# Designing a minibinder for a DUF1735 domain-containing protein

The binder covers a surface of strands and neighbouring loops, where nonpolar side chains mix with polar ones and exposed backbone. This surface belongs to a DUF1735 domain-containing protein from Chitinophagaceae.

Target sequence, possibly a single domain: MKYIIPFALIFLSACLKNEVTLDYSGIKPVIVIPNANWPVKGYAPQLTDSVAGITRLNVYARVSHEKPLDKDVRVKFVIDNAQAEQYNNQWGADYRLLPANCYQANAMEITIPAGTQQVLLPVTIIPGNMDPQYNYILPVSIASADGYTVGANFKTMIFTLKGR

Starting binder, 92 residues: SKIEQFKAKFEELYKKVKKDYGGKSDEIKSLLEQLQALIAKKEKTEEVKKEIIKTKQKLSNAVNELGGMQEASENLLKMRDVIVLFLAYLDQ

Predicted complex (target, then binder):
């Protein structure tokens, strides 16, 4: 009798210690750009220089949690001019905001489907519309995510697009 | 505690990531340890509160410096998720 109860309690304790490092229950998911780089140095992709050339910049949306959610999340993005100004001030730079006719980004919105943790918003750059004399900045921020928490320091992707 | 669980999960993933991202992942580990030590202080003076804010920002910056990696491994993404969730937990 006395060996059954103490032995079972010891065994259960050992099992629990071995299985859990973080219990995600009660932790709210956070929506992020998983490759967000602000307020750090921007990403400088190499643009192709063809007349028909399309250069894709990848902006991702991710559910930061243990697993995907069981419902869709609509993620809306904005061009965040205030962050571009802060970037220039921080790095002593004079990048110009990329004009709207120089890119296409599918209405700046994408849905993370239920059962999917991360999706791609492709941003197509149109190099032929860029003035080669200038260096440009494209600051993409998450504006909203269907009421889910947006990661305050993980919501902005900055691209720096140098002229020739 | 939940804070210890976050640290333990980070350490598990850090071991998988360190081989490929060592220098930056070492900085992240150090900043997480500093932040945990500040949070564990018994008395939250104004100087401790300021240092917590500064250390949270440094941690976010270090994680974001990995954001330009050409291809993020599953373990890197999971490690970043743990930091993201930890920082959000602290803001509650």
């Amino acid at each position: 009798m006395k060996y059954i109860i103490p032995f079972a309690l010891i065994f259960l304790s050992a099992c629990l210690k071995n299985e859990v490092t973080l219990d995600y229950s009660g932790i709210k998911p956070v929506i992020v750009i998983p490759n967000a780089n602000w307020p750090v140095k921007g990403y400088a992709p190499q643009l192709t220089d063809s007349v028909a050339g399309i250069t894709r910049l990848n902006v991702y949306a991710r559910v930061s949690h243990e697993k995907p959610l069981d419902k869709d999340v609509r993620v809306k993005f904005v061009i965040d001019n205030a962050q571009a100004e802060q970037y220039n001030n921080q790095w002593g730079a004079d990048y110009r905001l990329l004009p709207a006719n120089c890119y296409q980004a599918n209405a700046m919105e994408i849905t993370i489907p239920a059962g999917t943790q991360q999706v791609l918003l492709p941003v197509t750059i149109i190099p032929g519309n860029m003035d080669p004399q200038y260096n440009y900045i494209l600051p993409v921020s998450i504006a909203s995510a269907d009421g889910y928490t947006v990661g305050a320091n993980f919501k902005t992707m900055i691209f720096t697009l140098k002229g020739r | 505690s939940k804070i210890e669980q976050f640290k333990a999960k980070f350490e598990e993933l850090y071991k998988k990531v360190k081989k490929d991202y060592g220098g930056k992942s070492d900085e992240i580990k150090s900043l997480l340890e500093q932040l945990q030590a500040l949070i564990a202080k018994k008395e939250k003076t104004e100087e401790v509160k300021k240092e917590i804010i500064k250390t949270k920002q440094k941690l976010s910056n270090a994680v974001n410096e990995l954001g330009g990696m050409q291809e993020a491994s599953e373990n890197l993404l999971k490690m970043r998720d743990v930091i993201v969730l930890f920082l959000a937990y602290l803001d509650q």

All structures and binding outcomes here are computed predictions rather than laboratory observations. Each design makes changes to the best binder so far, called the parent sequence, and is compared with it.

## 1. F6L

Q: Is F6L a gain or a loss for binding?

A: Seemingly neither; the prediction is a wash. In helix 1, leucine rests against the target's Leu22 and Ile27 as phenylalanine does, so the aromatic ring appears dispensable. A tie leaves the parent sequence in place.

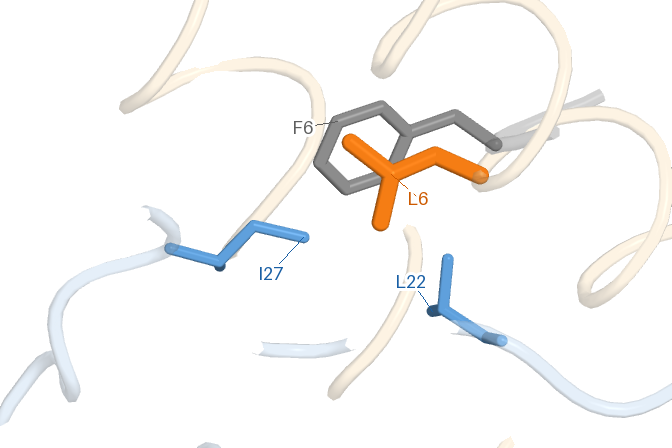
F6L, with the old side chain gray, the new one orange, and target Leu22 and Ile27 blue. In every panel, a dashed line is a polar contact in that particular model; the text goes by what most predictions agree on, which may be fewer bonds.

## 2. Q92D

Q: Does Q92D improve binding?

A: No, it is predicted to be roughly neutral. The binder's last residue only grazes target Lys28, and the added negative charge forms no salt bridge. Glutamine stays.

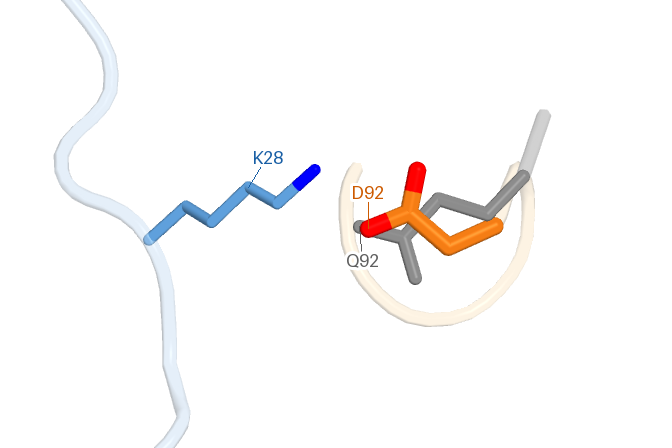
Q92D beside target Lys28.

## 3. V63F, N64Y, L85M

Q: We need a binder at least as good as the parent sequence. Do V63F, N64Y and L85M clear that bar?

A: No, predicted binding falls short. In binder helix 3, Phe63 loses target Phe154, and Tyr64 gives up hydrogen bonds to the backbone of target Trp38 and Asn153. In helix 4, methionine keeps leucine's partners except target Val30. The bulky rings may fit poorly, but their effects are not isolated.

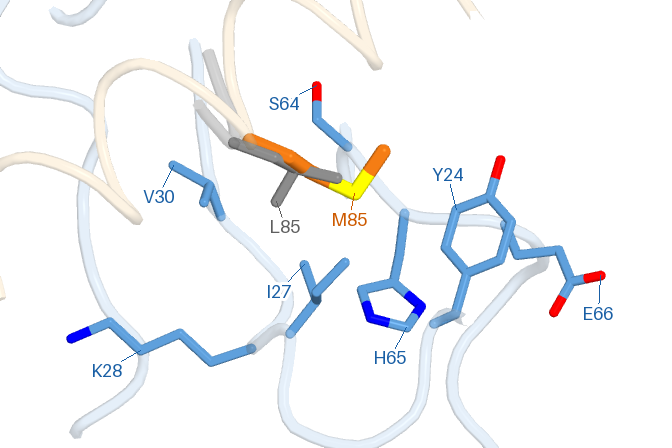
L85M among target Tyr24, Ile27, Val30, Ser64 and His65.

## 4. N61D, R80K, A88V

Q: Do N61D, R80K and A88V cost us anything?

A: No cost; predicted binding holds. Binder position 61 trades target Pro39 for Val40, lysine preserves arginine's hydrogen bond to the backbone of target Pro34, and valine reaches target Val30. These modest swaps are not kept.

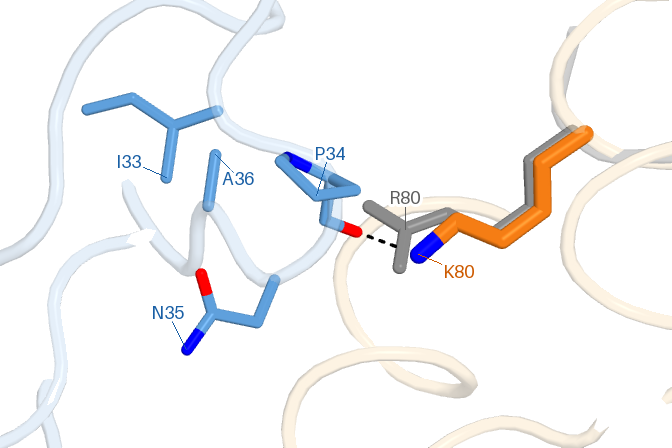
R80K near target Pro34 and Asn35.

## 5. D81A

Q: Would one anticipate weaker binding from D81A?

A: No, comparable binding is predicted. Alanine removes helix 4's salt bridge to target Arg62 and hydrogen bond to target Ser64. However, binder Glu74 now pairs with that arginine, which may compensate. The parent sequence stands.

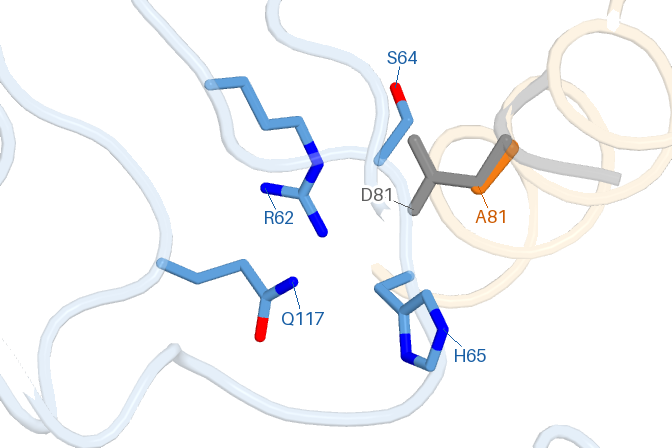
D81A beside target Arg62 and Ser64.

## 6. A8G, L85E, L87Y

Q: Hypothetically, would A8G, L85E and L87Y make binding worse or better?

A: Worse, by prediction. Glycine loses helix 1's packing from position 8 onto target Thr21, while tyrosine adds contact with target Asn153. Glutamate hydrogen-bonds to target His65 but leaves Tyr24 and Val30. A charge in this largely nonpolar patch may be costly, as may a flexible glycine in a helix.

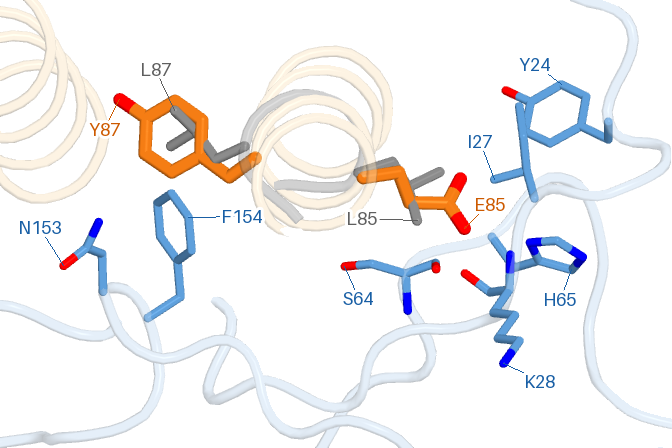
L85E and L87Y with target Ile27, His65, Asn153 and Phe154.

## 7. K9M, E65P, D81H

Q: Are K9M, E65P and D81H together a gain or a loss?

A: A large predicted loss. Methionine trades target Thr21 for Ile27, and histidine forfeits the bonds to target Arg62 and Ser64. Proline still touches target Val40 but may distort helix 3. Since D81A is tolerated, losing aspartate's bonds is probably not the whole explanation.

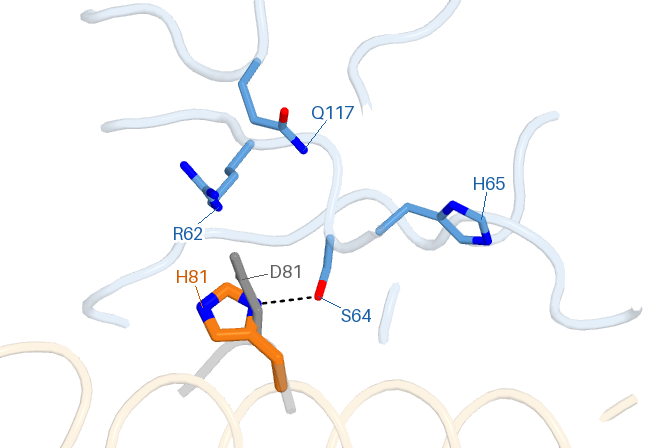
D81H near target Arg62, Ser64 and His65.

## 8. Y14F, K18F, Q70F

Q: Do Y14F, K18F and Q70F improve binding?

A: No, they make predicted binding worse. These positions, in helix 1 and a loop, have no lasting contact with the target before or after, so contacts do not explain the result.

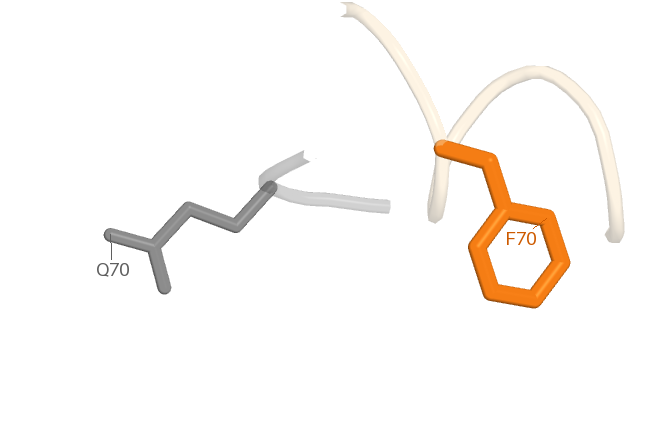
Q70F, with the old binder overlaid on the new pose and no target residue close enough to draw.

## 9. L77V

Q: Is L77V at least as good as the parent sequence?

A: Yes, it matches it in predicted binding, without replacing it. The shorter valine in helix 4 still leans on target Arg62, which seems sufficient.

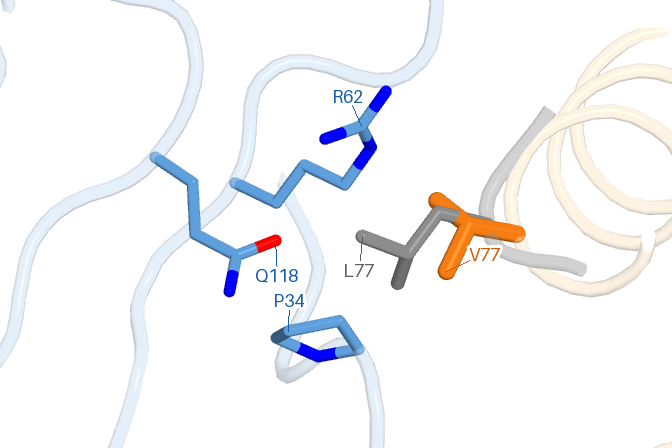
L77V with target Pro34, Arg62 and Gln118.

## 10. Q5V, N64F, L85E

Q: Do Q5V, N64F and L85E cost us anything?

A: Yes, a great deal of predicted binding. Valine loses the hydrogen bond to the backbone of target Asp23, and phenylalanine loses those to target Trp38 and Asn153. Glutamate again leaves target Tyr24 and Val30. Removing polar anchors while charging a nonpolar patch plausibly compounds the damage.

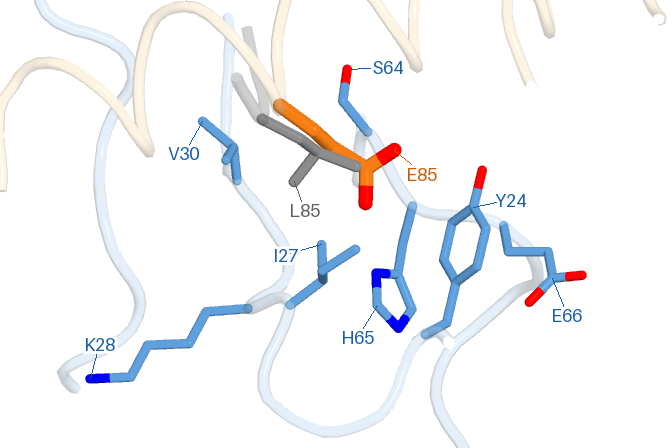
L85E among target Tyr24, Ile27, Val30 and His65.

## 11. L85A

Q: Would one expect L85A to bind less well?

A: No, comparable binding is expected. Alanine surrenders leucine's broad packing and merely brushes target Ile27, while binder Lys2 gains a hydrogen bond to the backbone of target Ser25. Even a well-connected residue can apparently be dispensable. The starting binder remains the parent sequence.

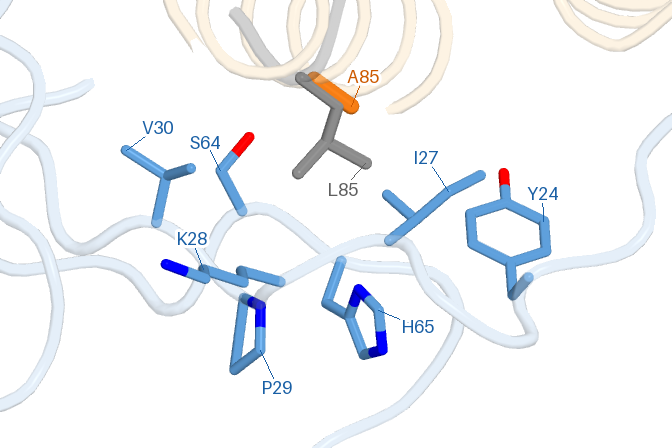
L85A with target Tyr24, Ile27, Val30 and His65.

## 12. S60A

Q: Would S60A make this binder worse or better?

A: Better, the prediction says. Alanine in helix 3 keeps serine's packing against target Asn153 and Phe154. The hydroxyl's hydrogen bond to that asparagine disappears, but binder Gln57 supplies one instead, perhaps with better geometry. This design becomes the parent sequence.

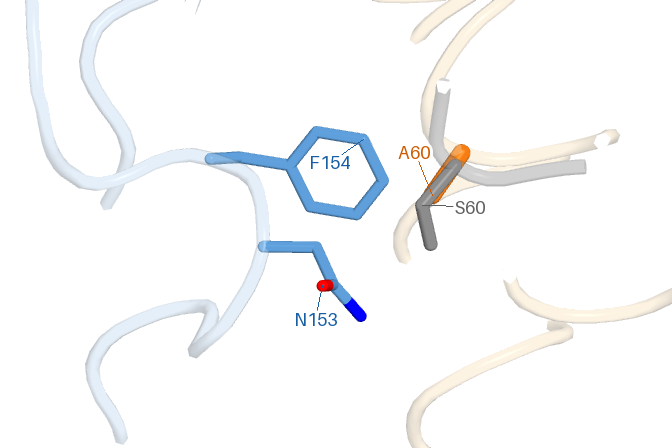
S60A beside target Asn153 and Phe154.

## 13. K2N, Q57Y, V84I

Q: Do K2N, Q57Y and V84I amount to a gain or a loss?

A: A predicted loss. The shorter asparagine drops lysine's hydrogen bond to the backbone of target Asp23. Tyrosine exchanges the bond to target Asn153 for contact with Pro39. Isoleucine keeps all of valine's partners, so the lost hydrogen bonds are the likelier cause.

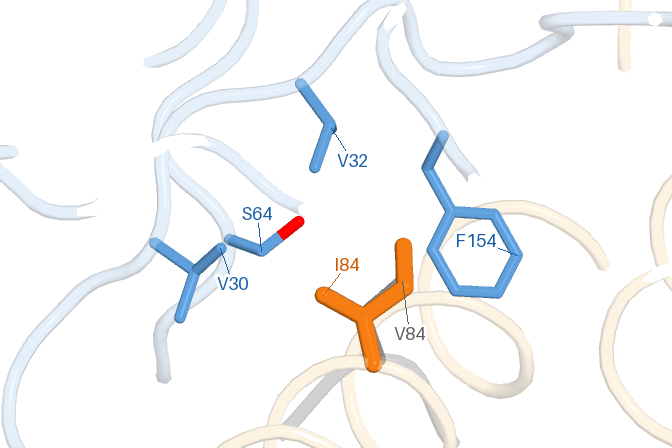
V84I among target Val30, Val32, Ser64 and Phe154.

## 14. Q5S, L77Q, D81S

Q: Do Q5S, L77Q and D81S improve binding?

A: No, modelled binding worsens. Binder Ser5 loses the bond to target Asp23 and only skims Leu22. In binder helix 4, Gln77 and Ser81 scarcely reach target Arg62. Each of those two positions tolerates a different single change, but loosening both along with helix 1 may be too much.

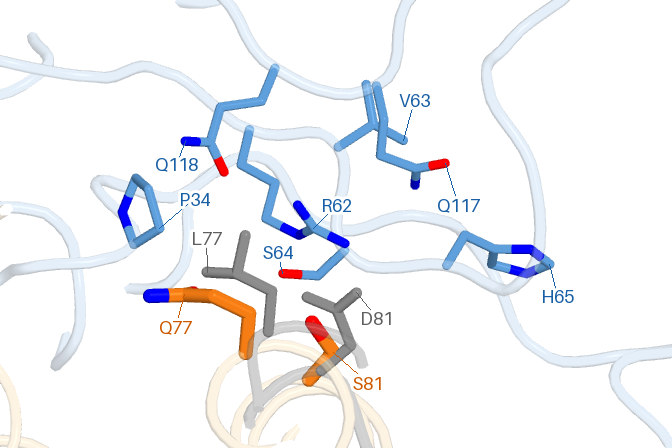
D81S and L77Q near target Pro34, Arg62 and Ser64.

## 15. A8G, K9Y, D81N

Q: Does a design with A8G, K9Y and D81N measure up to the parent sequence?

A: No, its predicted binding falls far short. Glycine again lets go of target Thr21, although tyrosine keeps lysine's partners. Neutral asparagine preserves the hydrogen bond to target Ser64 but not the salt bridge to Arg62. Weakening helices 1 and 4 together may explain the drop.

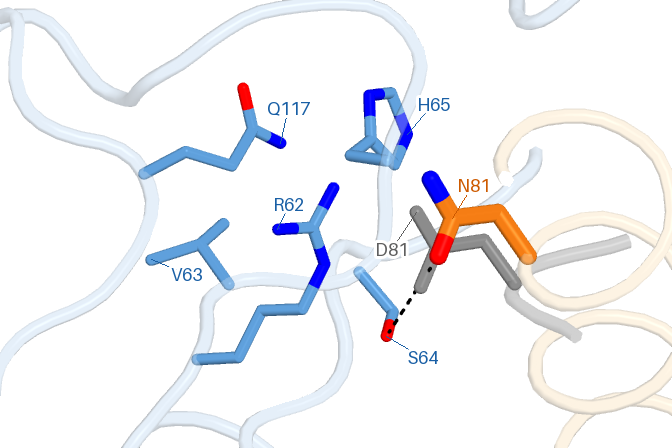
D81N beside target Arg62 and Ser64.

## 16. K9V, N64D, R80Y

Q: Is there a binding cost to K9V, N64D and R80Y?

A: No, the design gains predicted binding. Valine still meets target Thr21 and Leu22, and tyrosine rests on target Pro34 without arginine's hydrogen bonds. The binder shifts, and its position 64 leaves the backbone of target Trp38 and Asn153 to hydrogen-bond with Asn35 and Tyr43. Binder Ile53 now covers target Asn153 and Phe154, while binder Lys56 bonds to the backbone of target Pro34. All three changes enter the parent sequence.

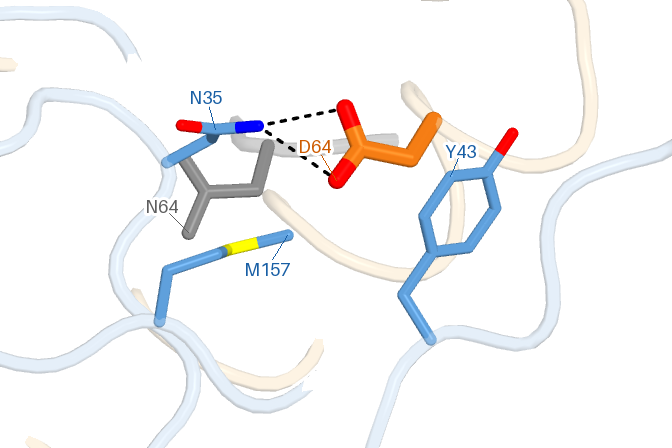
N64D with target Asn35, Tyr43 and Met157, the old binder overlaid on the new pose.

## 17. D64N

Q: Would one anticipate weaker binding from the reversal D64N?

A: Yes, weaker binding is predicted. Asparagine returns to target Asn153 and Phe154, the pose shifts again, and binder Ile53 and Lys56 lose their new contacts. This single change suggests that aspartate supports the new pose, at least in this background, and it stays.

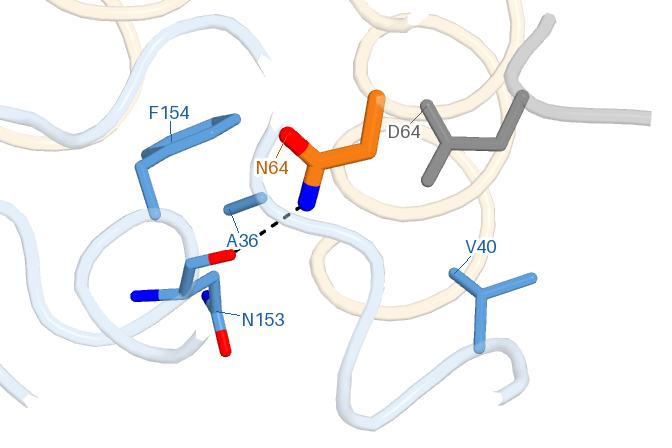
D64N with target Ala36, Val40, Asn153 and Phe154, the old binder overlaid on the new pose.

## What this target wants

The best design carries K9V, S60A, N64D and R80Y, and is predicted to bind far better than the start, with a confidently modelled interface.

Final sequence: SKIEQFKAVFEELYKKVKKDYGGKSDEIKSLLEQLQALIAKKEKTEEVKKEIIKTKQKLANAVDELGGMQEASENLLKMYDVIVLFLAYLDQ

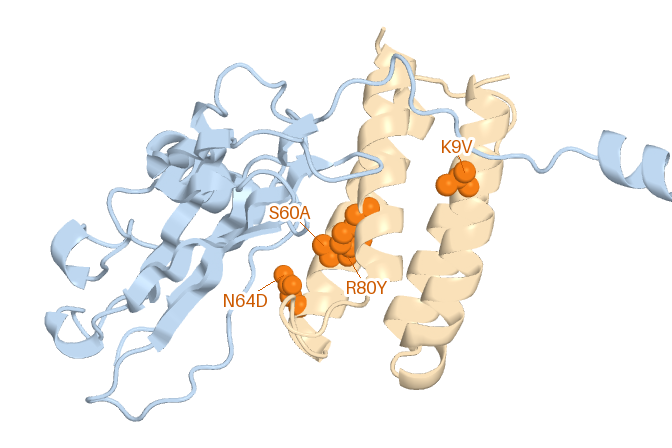
The final complex, with the target pale blue, the binder pale orange and the changed side chains as orange spheres.

The predictions most clearly favor two features of binder helix 3: a small alanine at 60, and an aspartate at 64 facing target Asn35 and Tyr43. In that pose, binder Ile53 supplies nonpolar packing while Lys56 and Gln57 hydrogen-bond to the target's backbone. The separate contributions of K9V and R80Y are unknown.

In helix 4, the favored binder places nonpolar Val84, Leu85 and Leu87 across the surface around target Val30 and Phe154, with Leu77 and an acidic Asp81 beside target Arg62. In helix 1, polar Lys2 and Gln5 reach the backbone of target Asp23, and nonpolar residues at 6 and 9 cover target Leu22.

Smaller side chains are tolerated singly at binder positions 6, 77, 81 and 85. The predictions disfavor designs with an aromatic ring at 64, glutamate at 85, glycine at 8, proline at 65, or several anchors removed together, though each of these warnings comes from combined changes.